Student: The target is a tetratricopeptide repeat protein from Fusobacterium: MAANYEKMGDYENAAKYYFKVITEENRRDTWIYKKAGAVFKKIGKYVEALDCYKKAKEFNGKNSSKEIDAEIAWLERKMK

The starting antibody Fv, with each chain numbered sequentially, is: VH: EVQLVESGGGLVQPGGSLRLSCAASGFGILKLYIHWVRQAPGKGLEWVASILSFFGVTYYADSVKGRFTISADTSKNTAYLQMNSLRAEDTAVYYCARQEFGEPIDYWGQGTLVTVSS VL: DIQMTQSPSSLSASVGDRVTITCRASQSILNDLAWYQQKPGKAPKLLIYSASSLQSGVPSRFSGSRSGTDFTLTISSLQPEDFATYYCQQYYMYPFTFGQGTKVEIK

Predicted structure:
């Protein structure tokens, strides 16, 4: 349960479980990728966070999200 | 047993092209990164390109961007590196390596030699 | 880009010696640092990940440590099979970058 790990402050296990759920359930929704991205960012795994946020943006379709765009920009700047 | 087997290296003229293959066994390549890392004769290691097929993302070193293309065919459990407009400085042993999401690179193939020479 | 400055470039040691290799990152990489061993004609082999975690199957004489952006690989008692070239690698962000390598030779 990724949300339970996150509430307990165990962000490394939360990140692993979000990614496991995404891949085993073949998730294609913005919410789960945003959650995974946020947790990977919190533990300093910026490559993984960026990959998650880009997928979140993709599944948001042509709808824009200031939050997702800001996270991508922040991560890209951090990684330059 | 986890294995990565590179193939497709050889001798090529400057400006030429080669396609390298990285055949994986003992694990599926869909949910992890496959990297290409090269080592020029007598030199150190240089990361070249990465793919995570489940996300459809690719990354390239600046030195190869626009000339090299990484891809994967998950039904064949094989990643590829298409190398175009080859230069002498691309001469190296090319390794493929795997990295699980959130982890380090933990397995490397044995490499395939690419020689770019007139 | 993150530069990984590895030292020394080579060293000579005897079986049984304690060997220390250092790697400095040009900026913070947290604990996203790996150490590899490479023997001539062979692929690199992972020894240490997350700066200090020993990979499965790697002898306990290998250890890693971190102080800020300085990372150390230690071999507590060098064995004949440990003569090789060692590389550090940051996997904190692209482009992934390696140290220049340290060749450990028989004295």
């Amino acid at each position: 349960m990724a949300a339970n790990y996150e509430k307990m402050g165990d962000y490394e296990n939360a990140a692993k479980y979000y990614f496991k759920v995404i891949t085993e359930e073949n998730r294609r929704d913005t919410w789960i990728y945003k959650k995974a991205g946020a947790v990977f960012k919190k533990i300093g795994k910026y490559v993984e966070a960026l990959d998650c946020y880009k997928k979140a943006k993709e599944f948001n379709g042509k709808n824009s999200s200031k939050e997702i765009d800001a996270e991508i920009a922040w991560l890209e700047r951090k990684m330059k | 047993e986890v294995q990565l087997v590179e193939s497709g290296g050889g001798l090529v003229q400057p400006g030429g092209s080669l396609r390298l293959s990285c055949a994986a066994s003992g694990f599926g390549i869909l949910k992890l990164y496959i990297h290409w890392v090269r080592q020029a004769p007598g030199k150190g290691l240089e990361w070249v390109a990465s793919i995570l097929s489940f996300f459809g993302v690719t990354y390239y070193a600046d030195s190869v961007k626009g000339r090299f293309t990484i891809s994967a065919d998950t039904s064949k459990n094989t990643a590829y590196l298409q190398m175009n407009s080859l230069r002498a400085e691309d001469t190296a042993v090319y390794y493929c390596a795997r990295q699980e999401f959130g982890e380090p690179i933990d397995y490397w193939g044995q490499g395939t030699l690419v020689t770019v020479s007139s | 880009d993150i530069q990984m400055t590895q030292s020394p470039s080579s060293l000579s040691a005897s079986v049984g010696d304690r060997v220390t290799i250092t790697c400095r990152a040009s900026q913070s990489i947290l604990n996203d640092l790996a150490w590899y061993q490479q023997k001539p004609g062979k692929a690199p082999k992972l020894l240490i990940y997350s700066a200090s975690s020993l990979q499965s199957g790697v002898p306990s004489r290998f250890s890693g440590s971190r102080s800020g952006t300085d990372f150390t690989l230690t071999i507590s008692s060098l064995q004949p099979e440990d003569f090789a070239t060692y590389y550090c690698q940051q996997y904190y962000m692209y482009p992934f970058t390696f140290g220049q390598g340290t060749k450990v030779e028989i004295k």

Tutor: Every structure and change in binding here is predicted, not measured.

Student: How does VH K31→Y + VH G102→R + VL L30→V stack up against the starting design?

Tutor: Behind it, by prediction. Neither design settles into a reliable pose, so contacts cannot explain the loss. The starting design remains the incumbent, our best so far.

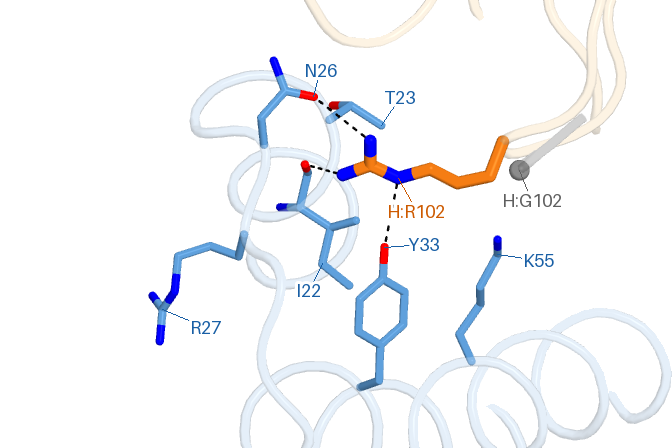
VH G102→R near target I22, T23 and R27, with the old binder laid onto the new pose, the old side chain gray, the new one orange and target residues blue. Dashes in these pictures mark polar contacts in a single prediction; a bond that most other predictions lack is treated as absent in the text.

Student: What does VH E103→L mean for binding?

Tutor: Reduced binding is predicted. A CDR-H3 acid becomes hydrophobic, but with the pose still uncertain, I cannot say what either residue meets. The mutation is dropped.

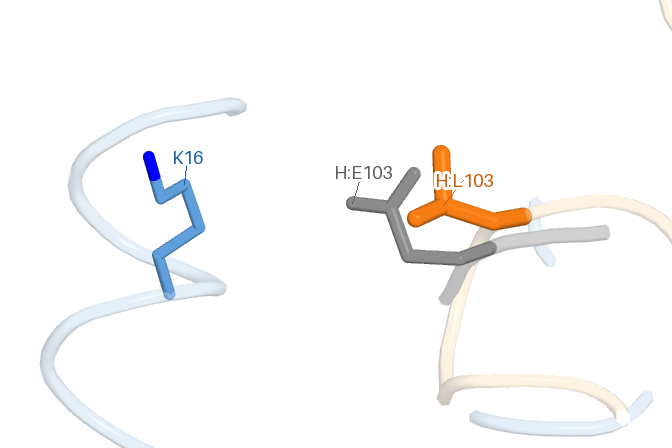
VH E103→L, shown with target K16.

Student: After VH F55→Y + VL Y92→R + VL Y94→P, does the antibody bind more or less avidly?

Tutor: Less avidly, the prediction suggests. CDR-H2 gains a hydroxyl and CDR-L3 loses two aromatic rings, with no trustworthy pose to show which matters. The incumbent stays.

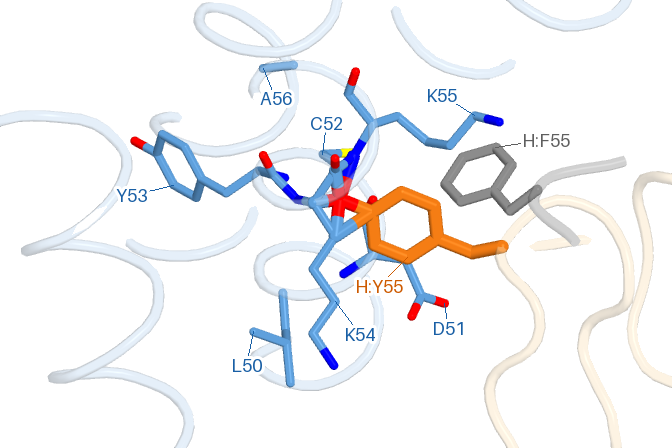
VH F55→Y, shown with target D51, C52 and K55.

Student: Does VL D32→N make it more or less sticky?

Tutor: Far stickier, as computed, and this becomes the incumbent. There is now a well-defined pose, in which the CDR-L1 asparagine hydrogen-bonds to target K45 and the backbone of target G44. An amide can donate a hydrogen bond to a backbone carbonyl, whereas a charged aspartate cannot, which plausibly explains the gain.

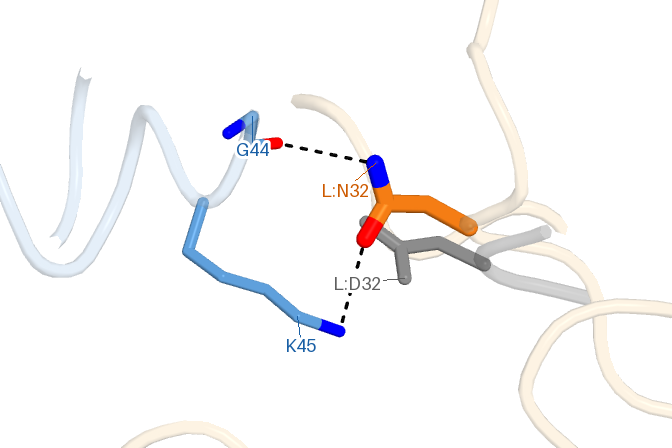
VL D32→N, shown with target G44 and K45.

Student: Rank VH F101→R + VH E103→L + VL Y92→Q against the incumbent.

Tutor: The incumbent is predicted to bind far more strongly, and stays. In CDR-H3, VH F101 lies against target F19, F40, E48 and C52; arginine keeps only F19, and the pose shifts. VH L103 forfeits a salt bridge to target K16. In CDR-L3, VL Q92 adds hydrogen bonds to the target backbone at G44 and Y46, apparently too little compensation.

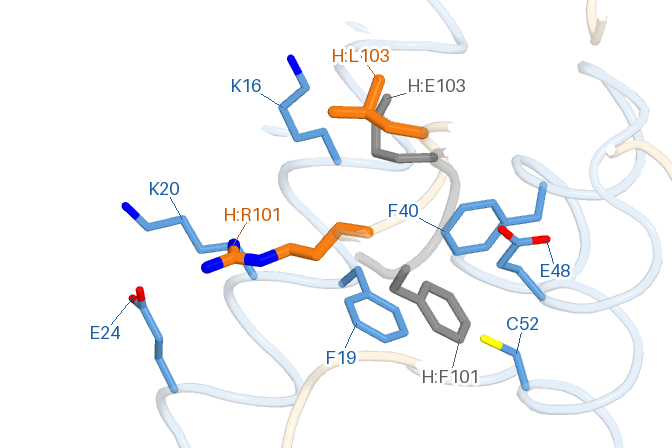
VH F101→R + VH E103→L, shown with target K16, F19, F40 and E48.

Student: Suppose VH E103→L + VH P104→E + VL Y92→Q were present. Would it be a poorer or better binder?

Tutor: A better one, by prediction, and all three carry forward. VH L103 trades the salt bridge with target K16 for a glancing touch on target E48, VH E104 finds no stable partner, and VL Q92 rests on target Y46 as the tyrosine did. Elsewhere, VH F55 gains a backbone hydrogen bond to target K55, while VH Q99 loses its bond to target E48. These exchanges do not clearly explain the improvement.

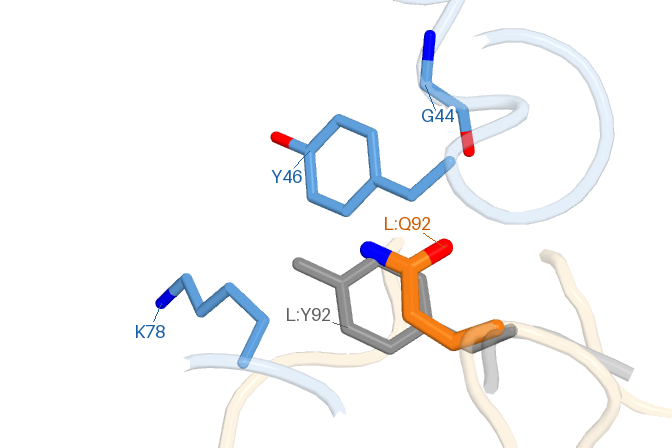
VL Y92→Q, shown with target G44, Y46 and K78.

Student: How does VH F54→D + VH F55→W + VL Y94→T compare with the incumbent?

Tutor: Roughly level in predicted binding, so it is not adopted. In CDR-H2, aspartate gives up the contact with target T23, while tryptophan still covers target Y33, D51, C52 and K55. VL T94 only grazes target V47, but VH Y59 now packs there, and VH Q99 regains its bond to target E48. Gains and losses may cancel.

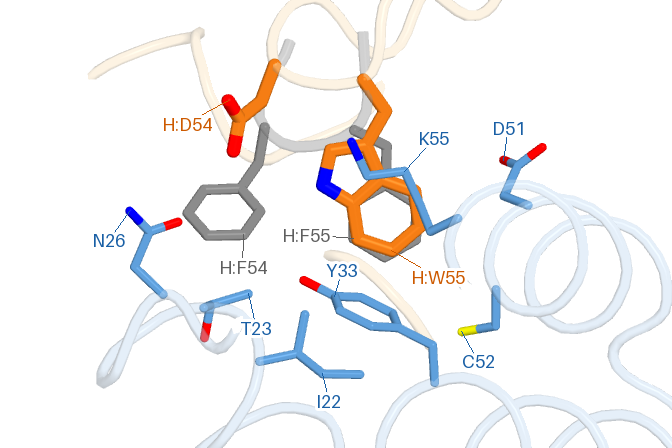
VH F54→D + VH F55→W, shown with target I22, T23, Y33 and K55.

Student: Summarise the effect of VH F55→N + VH F101→L + VL F96→L.

Tutor: Greatly reduced binding is expected, and the incumbent stands. The variant has no dependable pose. Both VH phenylalanines had packed around target F19 and C52, whereas VL F96 only brushed target V47. Removing two rings from that patch is a likely cause, though no mutation is isolated.

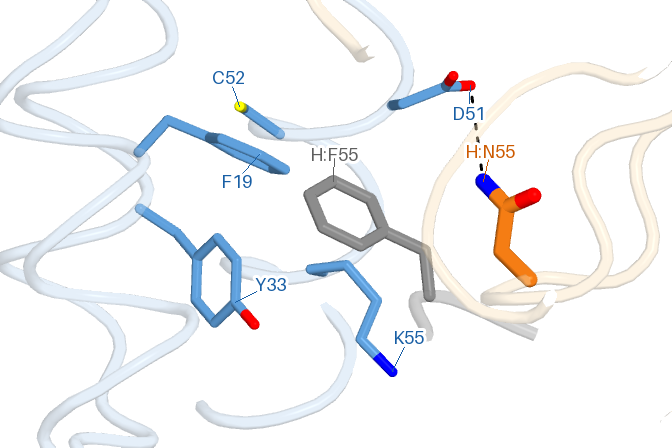
VH F55→N, shown with target F19, Y33, C52 and K55.

Student: With VH T58→K + VH F101→R + VL F96→Y, is binding more or less avid?

Tutor: More avid, as modelled, making this the incumbent. The new CDR-L3 tyrosine hydrogen-bonds to target K45, while VH 58 makes no lasting contact before or after. The pose shifts: VH R101 lies along target K16, F19 and K20, despite K20's like charge, and VH Y33 and VH L52 move onto target F19. The same arginine appeared in a much weaker prediction earlier, so its effect may depend on the accompanying mutations.

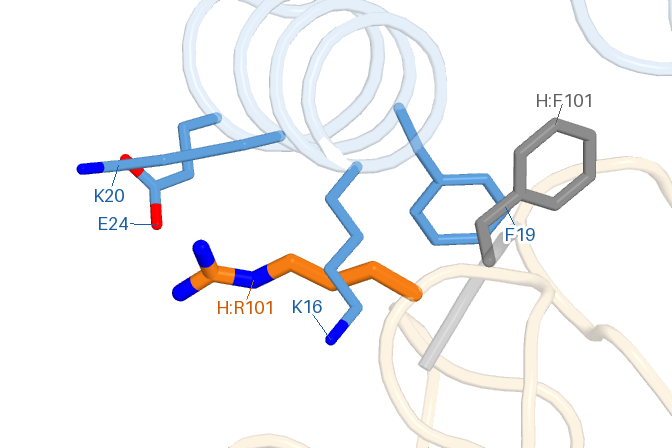
VH F101→R near target K16, F19 and K20, with the old binder laid onto the new pose.

Student: Does VH L32→P change how sticky it is?

Tutor: It is predicted to be less sticky, and is discarded. This CDR-H1 leucine only skims target F19, yet with proline, VH R101 loses its packing on that residue and VL Y96 its bond to target K45. Proline restricts the backbone, so it may disturb how the whole antibody sits.

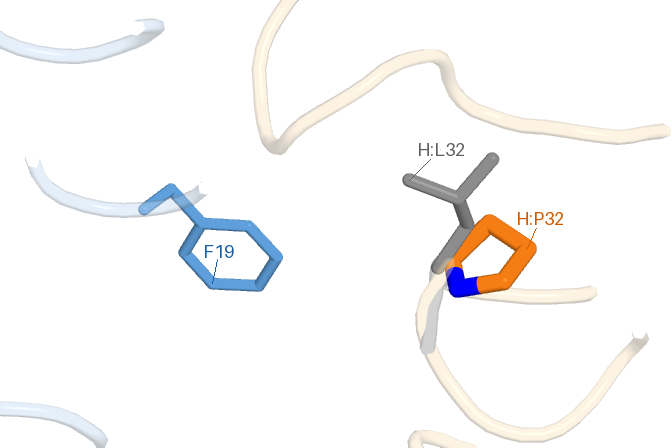
VH L32→P, shown with target F19.

Student: Which binds more strongly, VL L30→A or the incumbent?

Tutor: The incumbent, by prediction, so leucine stays. This CDR-L1 residue lightly touches target K42, I43 and G44, while alanine reaches only I43. Lost coverage may matter, although such faint contacts are a thin explanation.

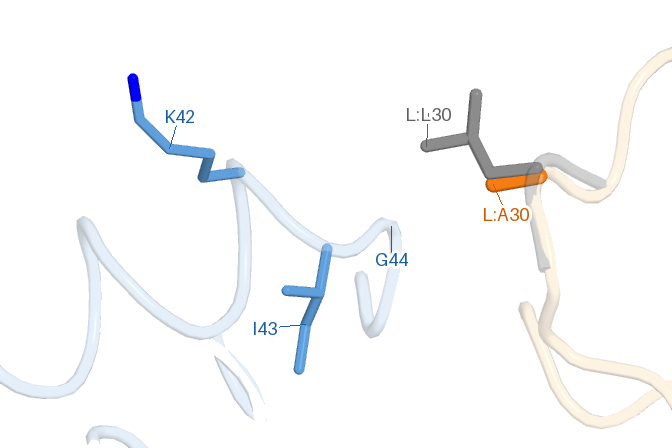
VL L30→A, shown with target K42, I43 and G44.

Student: Would VH Y33→D + VL L30→N + VL Y94→G make a poorer or better binder?

Tutor: A far poorer one is predicted, with no reliable pose, and it is set aside. In CDR-H1, VH Y33 had rested on target F19 and E48 and hydrogen-bonded to target D51; aspartate would probably be repelled by those acids. The VL mutations also remove the ring lying on target V47 and the leucine near target I43, so the blame may be shared.

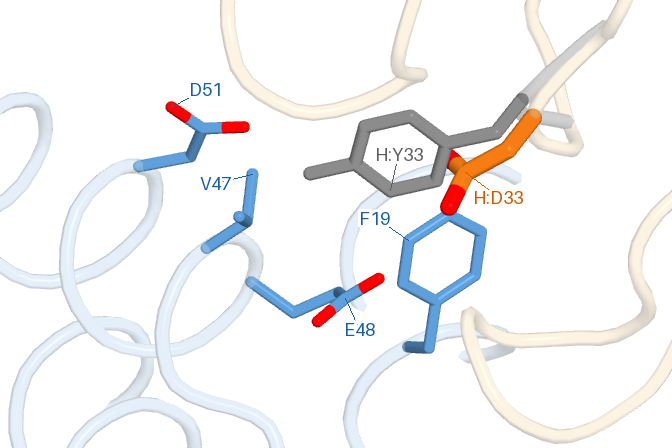
VH Y33→D near target F19, E48 and D51, with the variant laid onto the earlier design's pose.

Student: Where does VH R101→F + VL N32→D + VL Q92→Y stand against the incumbent?

Tutor: Far behind in predicted binding, so these reversions are dropped. VH F101 recovers its old patch, but VH Y33 and VH L52 come off target F19. VL Y92 lacks the backbone bond to target Y46. VL D32 forms a salt bridge with target K45 in place of hydrogen bonds to the target backbone at I43 and G44. Together with the earlier single mutation, this suggests that the target loop prefers a hydrogen-bond donor to a complementary charge.

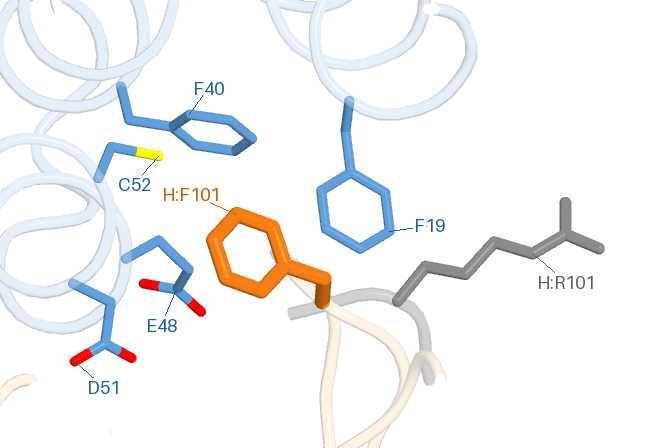
VH R101→F near target F19, F40, E48 and C52, with the old binder laid onto the new pose.

Student: Sum up the consequence of VH L32→I + VH Y33→I + VL S50→E.

Tutor: Computed binding falls sharply, and the incumbent holds. The pose becomes uncertain. Isoleucine cannot supply VH Y33's hydrogen bond to target D51, and in CDR-L2 an acid replaces the serine bonded to target E12, inviting repulsion. Either could contribute, as could the altered branching at VH 32.

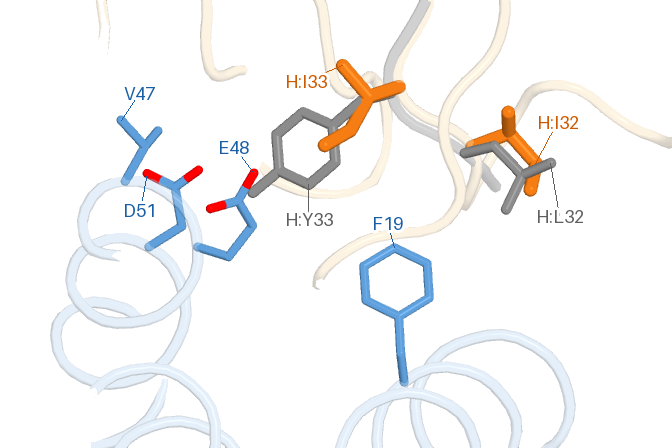
VH L32→I + VH Y33→I near target F19, E48 and D51, with the variant laid onto the earlier design's pose.

Student: After VL Y96→F, does it bind more or less avidly?

Tutor: Far less avidly, by prediction, so tyrosine stays. Removing just the hydroxyl eliminates the hydrogen bond to target K45. VH F54, R101 and L103 also lose their packing on target I22, F19 and E12, respectively. That bond may therefore help hold the wider interface in place.

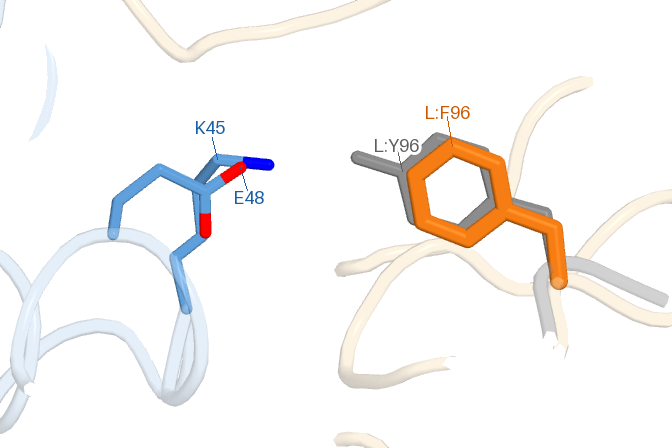
VL Y96→F, shown with target K45 and E48.

Student: Which design comes out best overall?

Tutor: The one carrying VH T58→K + VH F101→R + VH E103→L + VH P104→E + VL D32→N + VL Y92→Q + VL F96→Y. It has a confidently modelled interface and is predicted to bind far better than the start: VH: EVQLVESGGGLVQPGGSLRLSCAASGFGILKLYIHWVRQAPGKGLEWVASILSFFGVKYYADSVKGRFTISADTSKNTAYLQMNSLRAEDTAVYYCARQERGLEIDYWGQGTLVTVSS VL: DIQMTQSPSSLSASVGDRVTITCRASQSILNNLAWYQQKPGKAPKLLIYSASSLQSGVPSRFSGSRSGTDFTLTISSLQPEDFATYYCQQYQMYPYTFGQGTKVEIK

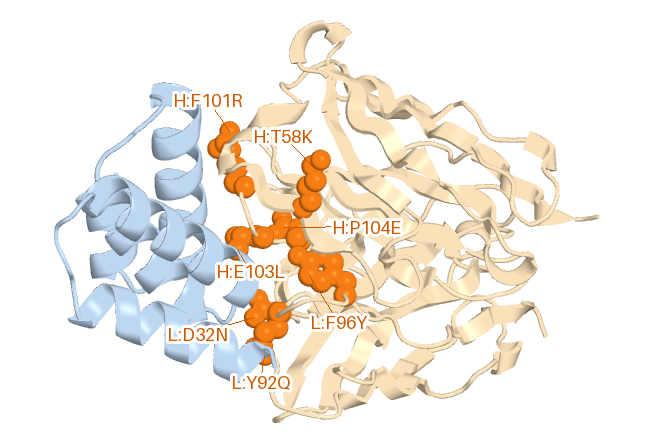
The whole final complex, with the target pale blue, the binder pale orange and side chains that differ from the start as orange spheres.

Student: What does this target want from a binder?

Tutor: Most clearly, the predictions favor neutral hydrogen-bonding partners for target I43 through Y46. Asparagine at VL 32 and tyrosine at VL 96 each have support from a single mutation, and VL Y91 and Q92 add backbone bonds.

They also favor aromatic and hydrophobic cover around target F19, I22 and C52, from VH Y33, L52 and F55, although the evidence comes from contacts and combined mutations. Tryptophan may be tolerated at VH 55. In the final CDR-H3, VH R101 and L103 pack against target K16 while VH E104 forms a salt bridge with it, but their separate contributions are unknown.

The predictions argue against aspartate at VL 32, phenylalanine at VL 96, proline at VH 32 and alanine at VL 30. More tentatively, they disfavor removing the rings at VH 33 and VH 55, or placing acids at VH 33 and VL 50, which face the target's own acids.